# Designing a nanobody against the toxin RelE

The target is RelE, a bacterial toxin of the kind encoded by toxin–antitoxin addiction modules.

Target sequence: MITYDLTTHADRQLRKLPIDLQRRIIKKIKFYIATDNPLYFADSIKGEAGKIYRFRIGNWRVICDWIDKNGGHIQILNIKPRPHAY

The site is mostly helical, taking in target residues R24, K27, K28, F31, Y32, A34, T35, Y40 and F41, along with N37 in a loop. The binder is a nanobody, numbered sequentially along its chain rather than by an antibody scheme.

Starting sequence: EVQLVESGGGQVETGGSLRLSCQASGSVSGIEYMAWFRQRPGKEREFVATINPESGRSTYGSSVKGRFTISRDNAKSTVYLQMNSLKPEDTAVYYCYAFSDSDESWGQGTQVTVSS

All structures and binding effects described here are computed, and none has been measured. Each variant is made from the best design so far and compared with it.

## CDR3 and the target's basic residues

The first variant combines R57->K in CDR2 with F99->L and S100->A in CDR3, and computed binding goes up sharply. The starting design has no reliable placement on the target, but now binder L99 lies against target K27, K28 and F31. Binder K57 only grazes target Y40, and A100 makes no lasting contact. Leucine plausibly suits a surface formed by an aromatic ring and the hydrocarbon stems of lysines, although no edit can be credited alone. All three are carried forward.

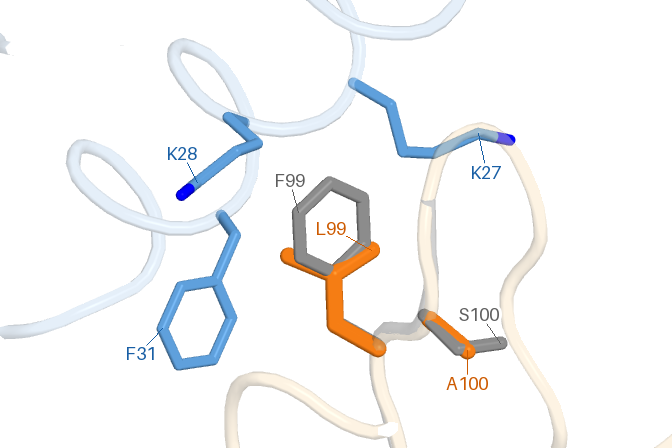
F99->L and S100->A near target K27, K28 and F31, with the old binder laid onto the new pose, old side chains in gray, new ones in orange and target residues in blue. Each close-up shows one of several predicted models, with close polar atoms joined by dashes; some don't hold up in repeat predictions, and the text doesn't count them.

K57->S with L99->N is predicted to be strongly deleterious. Binder S57 hydrogen-bonds to target Y40 and N99 to target K28, but the leucine's packing is gone. Binder Y33 also leaves target Y32, and binder S102 leaves target R24. Two hydrogen bonds apparently cannot repay the lost packing, and the edits are dropped.

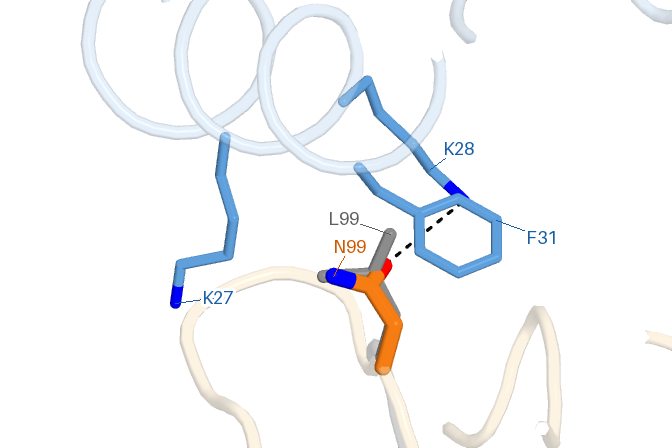
L99->N beside target K27, K28 and F31.

With L99->Q and D101->E, computed binding goes down. Binder Q99 hydrogen-bonds to target K28 and still lies against K28 and F31, but loses K27. Binder E101 reaches target R24 more fully than aspartate does, while binder T50 shifts from target F31 to F41. Glutamine's longer chain may preserve more of leucine's role than asparagine can, but the variant is not kept.

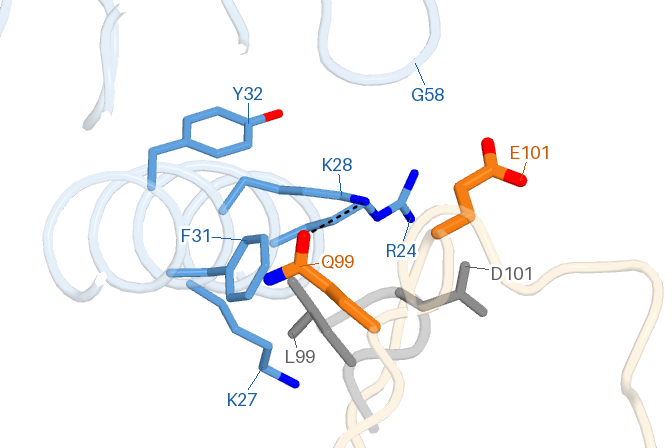
L99->Q and D101->E with target R24, K27, K28, F31, Y32 and G58.

The pair P53->V and D101->I is predicted to be beneficial. Binder I101 rests against target R24, which aspartate only brushes, whereas binder position 53 has no stable contact before or after. Binder F37, in the framework, gains target F31, and binder S102 loses target R24. Isoleucine may suit the nonpolar part of the arginine, though an indirect effect of replacing proline is possible. This becomes the best design so far.

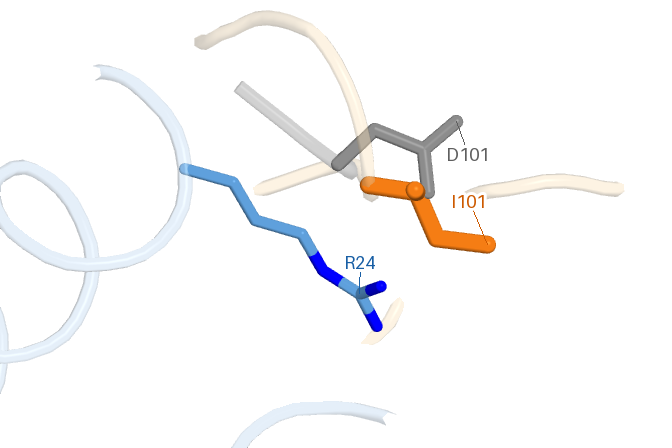
D101->I beside target R24.

After L99->I, I101->Q and S102->D, computed binding goes down. Binder I99 keeps leucine's partners, Q101 stays against target R24, and D102 only skims target R24 and K27. Binder K57 settles against target Y40, while binder Y33 loses target Y32. These modest shifts do not clearly explain the result, and the edits are discarded.

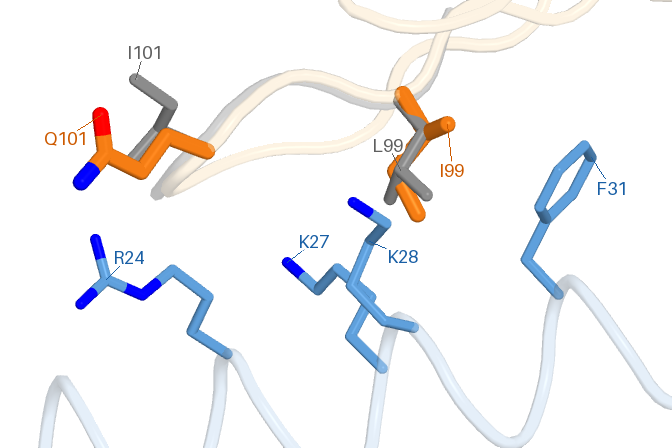
L99->I and I101->Q with target R24, K27, K28 and F31.

## The surfaces around target F31 and K27

Y97->D, S102->G and E104->I together are predicted to be highly deleterious. Binder Y97 lies against target F31 and binder E104 against target K27, and neither replacement holds a contact. Binder G102 adds a backbone hydrogen bond to K27, but binder Y33 loses target Y32 and binder T50 loses F31. Uncovering F31 and removing an acid beside a lysine are both likely costs. The best design so far stands.

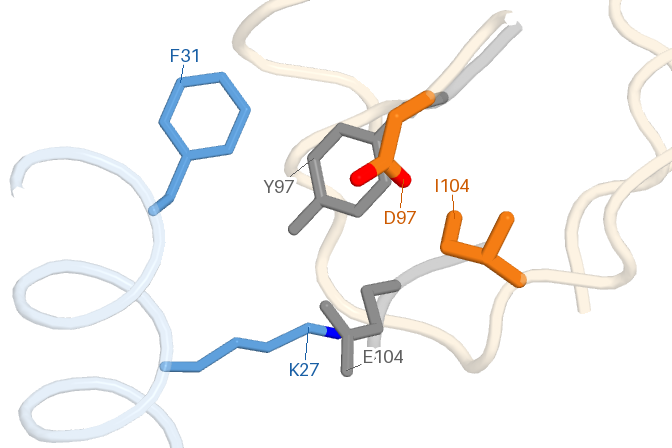
Y97->D and E104->I near target K27 and F31.

For Y33->N, S102->N and D103->Y, computed binding goes down steeply. Binder Y33, in CDR1, spans target K28, F31, Y32 and F41, whereas the smaller asparagine reaches only F31. Binder Y103 forfeits the aspartate's salt bridge to target K27, and N102 merely brushes target R24. Contact with target A34 passes from binder F37 to F47, and contact with target Y40 from binder T59 to K57. Either the missing ring or the missing charge could explain the decline, and nothing is retained.

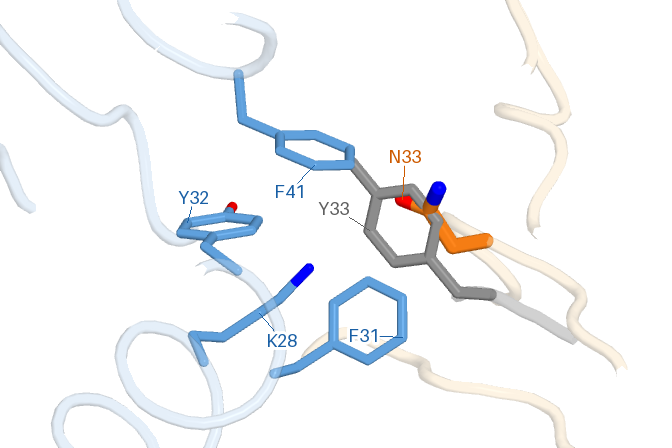
Y33->N with target K28, F31, Y32 and F41.

The combination of Y97->F, L99->F and D103->R is also predicted to be strongly deleterious, and is set aside. The binder can no longer be placed reliably, so there are no new contacts to read. Arginine puts a positive charge where binder D103 pairs with target K27, which could be repulsive, but the two phenylalanines may share the blame.

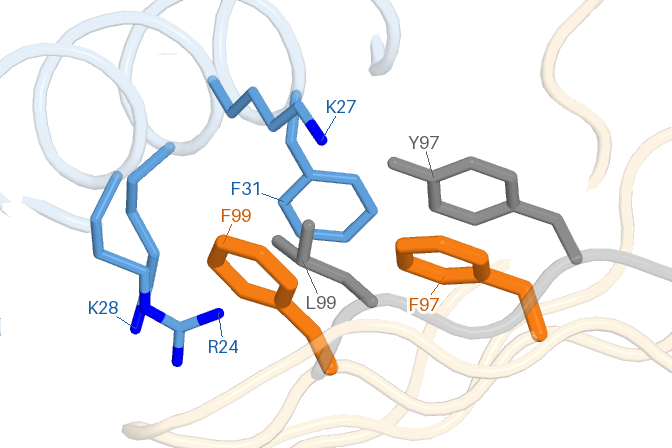
L99->F and Y97->F near target R24, K27, K28 and F31.

When T50->M and S58->Y are made in CDR2, computed binding goes down markedly. Binder M50 keeps threonine's contacts with target F31 and F41 and adds Y40, while Y58 preserves a backbone hydrogen bond to Y40. Binder Y33 gains a hydrogen bond to target Y32, and binder K57 meets target Y40. The contacts do not account for the loss, though the larger side chains may crowd the interface. Neither edit is kept.

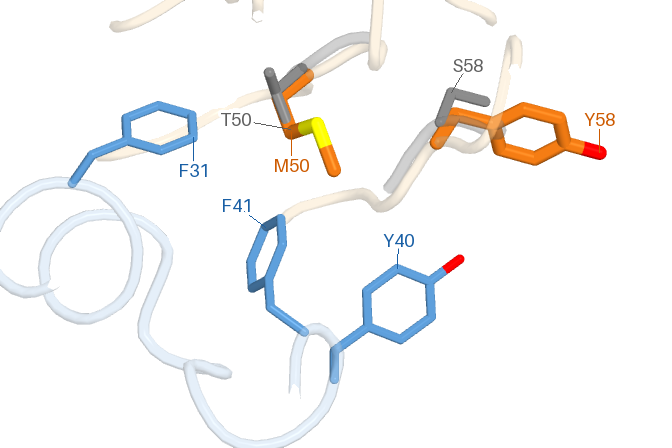
T50->M and S58->Y beside target F31, Y40 and F41.

Y33->D with I101->T is predicted to be deleterious. Binder D33 forms a salt bridge with target K28 and still touches F31, but gives up Y32 and F41. Binder T101 remains against target R24, and binder K57 gains target Y40. The charge pair seems a poor exchange for a broad aromatic contact, and the variant is dropped.

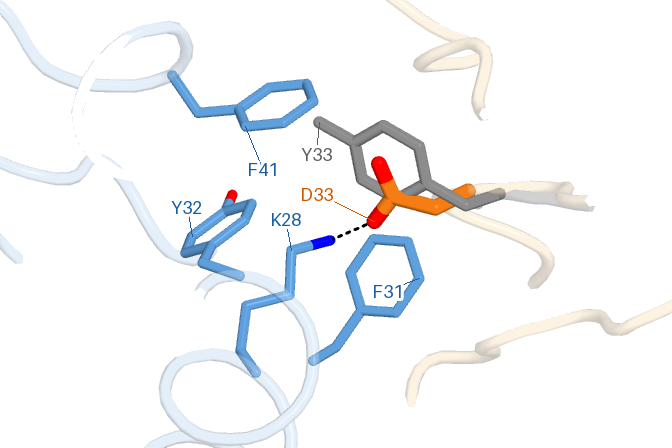
Y33->D with target K28, F31, Y32 and F41.

With L99->F, S102->K and E104->T, computed binding goes down by a wide margin. Binder F99 touches the same residues as leucine, so its role is unclear. Binder K102 loses serine's faint contact with target K27, T104 only grazes that lysine, and binder K57 gains target Y40. Adding a base and removing an acid probably makes CDR3 a poorer match for this positive patch. These edits are also discarded.

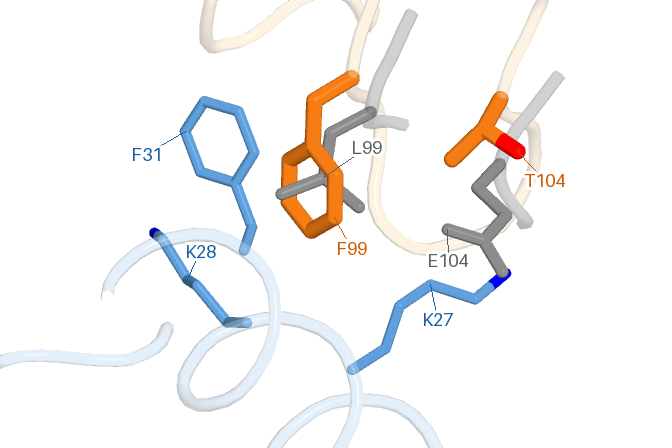
L99->F and E104->T near target K27, K28 and F31.

The edits V28->T, I101->D and S102->T are predicted to be deleterious. Binder position 28 makes no lasting contact either way, and T102 brushes target K27 just as serine does. Binder D101 lies against target R24 and adds a salt bridge to it. That bridge may not repay the cost of stripping water from the charges, although the other edits could contribute. The best design so far is unchanged.

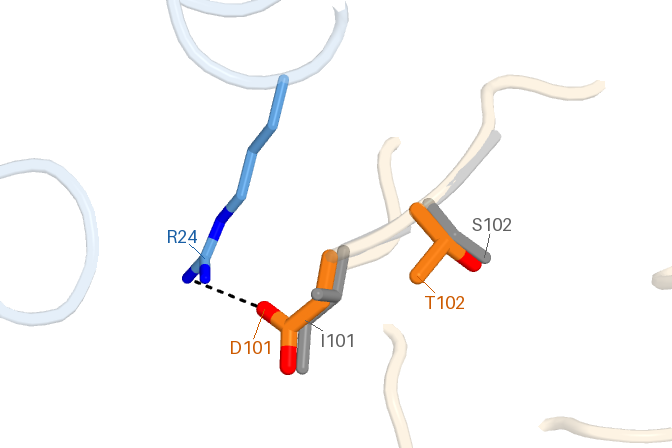
I101->D and S102->T near target R24.

## The CDR loops across the helical face

On introducing N52->E, T59->L and E104->D, computed binding goes up. Binder T59 touches only target Y40, whereas L59 covers T35, Y40 and F41. Binder D104 stays against target K27 and now forms a salt bridge with it, while position 52 has no stable contact before or after. Wider nonpolar coverage and a better placed acid are both plausible causes. All three edits pass into the best design so far.

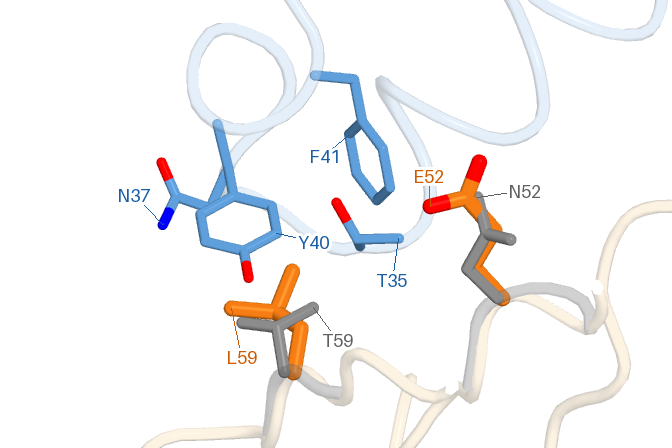
T59->L and N52->E with target T35, N37, Y40 and F41.

Y33->D, A100->S and D104->E are predicted to be very deleterious as a set. Binder D33 again bridges to target K28 and keeps F31 at the expense of Y32 and F41. Binder E104 loses the salt bridge and only skims target K27, S100 makes no lasting contact, and binder K57 gains target Y40. The result fits a preference for tyrosine at 33 and the shorter acid at 104, and both stay in place.

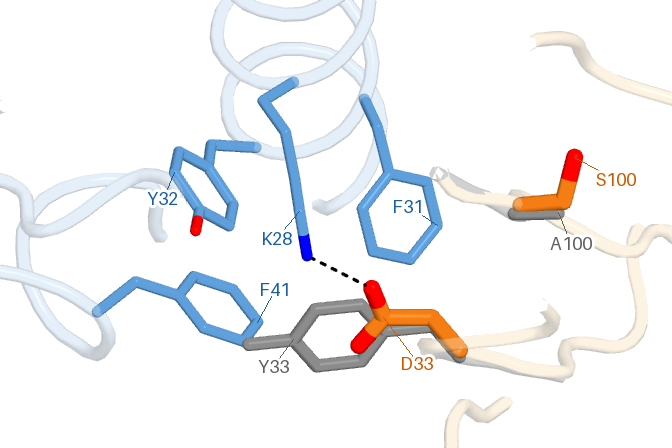
Y33->D and A100->S with target K28, F31, Y32 and F41.

Under E32->R, Y33->R and L99->Y, computed binding goes down heavily. The binder adopts a different pose, and the salt bridges from binder E32 to target R24 and K28 vanish. Binder R33 lies against target Y40 and hydrogen-bonds to the backbone of Y40 and A42. Binder Y99 leaves target K28 and F31 to contact and hydrogen-bond with target D43 and R56. Repulsion from the basic patch may drive the move, and the variant is not kept.

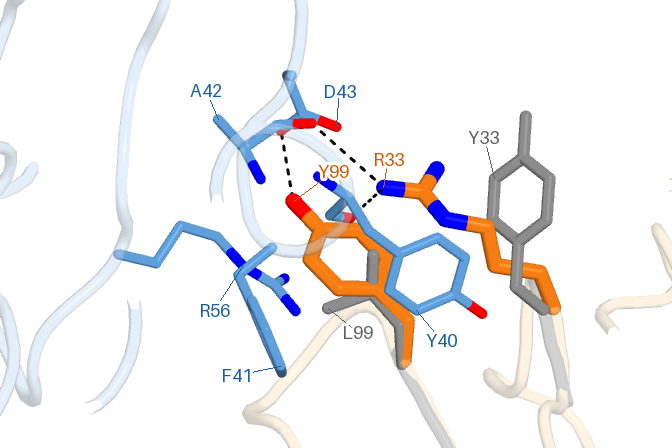
L99->Y and Y33->R with target Y40, F41, A42, D43 and R56, the old binder laid onto the new pose.

The nonpolar edits Y33->M, T50->L and I101->L are predicted to be strongly deleterious. Binder M33 keeps target F31 but loses Y32 and F41. Binder L50 touches F41 as well as F31, and L101 remains against target R24. Hydrophobicity alone does not appear to replace the tyrosine ring, and a larger residue at 50 again accompanies a loss. The edits are dropped.

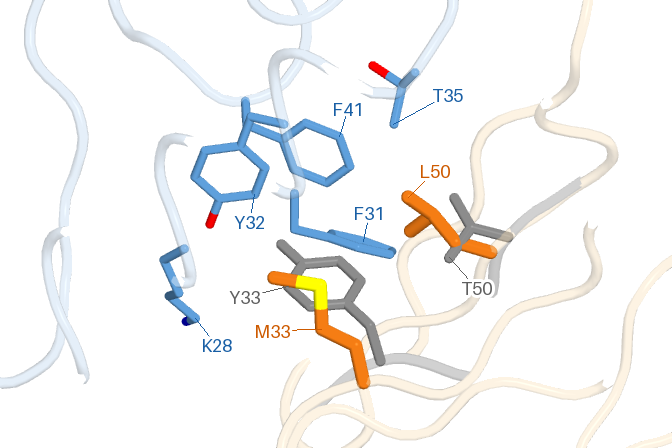
Y33->M and T50->L with target K28, F31, Y32, T35 and F41.

With S58->G, Y97->M and L99->R, computed binding goes down sharply. No dependable pose emerges. The edits alter two binder residues that cover target F31 and bring a positive charge toward target K28, either of which could unsettle the complex, and glycine may loosen CDR2. None is carried forward.

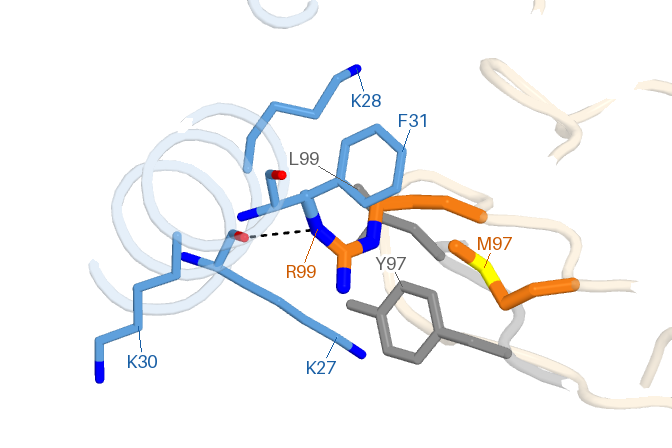
L99->R and Y97->M near target K27, K28, K30 and F31.

## The interface as a whole

The best design overall is the variant that introduces N52->E, T59->L and E104->D, and it inherits P53->V, R57->K, F99->L, S100->A and D101->I. Its predicted binding is far better than that of the starting design, and its interface is modelled with confidence.

Final sequence: EVQLVESGGGQVETGGSLRLSCQASGSVSGIEYMAWFRQRPGKEREFVATIEVESGKSLYGSSVKGRFTISRDNAKSTVYLQMNSLKPEDTAVYYCYALAISDDSWGQGTQVTVSS

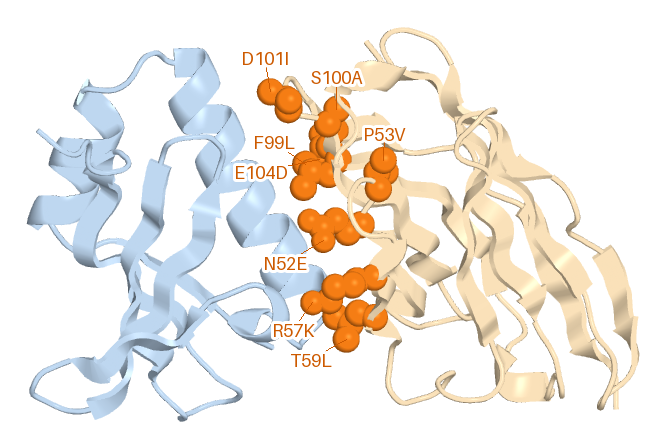
The final complex, with the target in pale blue, the binder in pale orange and side chains that differ from the start as orange spheres.

Because every variant carries several edits, preferences at single positions remain inferences. The predictions favor a close nonpolar fit around target F31, supplied by binder Y33, A35, F37, T50, Y97 and L99. They favor tyrosine at 33, which also reaches target Y32 and F41, together with tyrosine at 97, leucine at 99 and the compact threonine at 50. Binder L59 extends the coverage over target T35, Y40 and F41, while framework F37 and F47 meet target A34 and T35, respectively.

At the basic patch, the predictions favor acids at binder 32, facing target R24 and K28, and at 103 and 104, facing target K27, with aspartate at both. At 101 they favor isoleucine against target R24. They disfavor added positive charge near this patch, bulkier residues at 50, and giving up the packing at 33, 97 or 99 for an isolated hydrogen bond or salt bridge.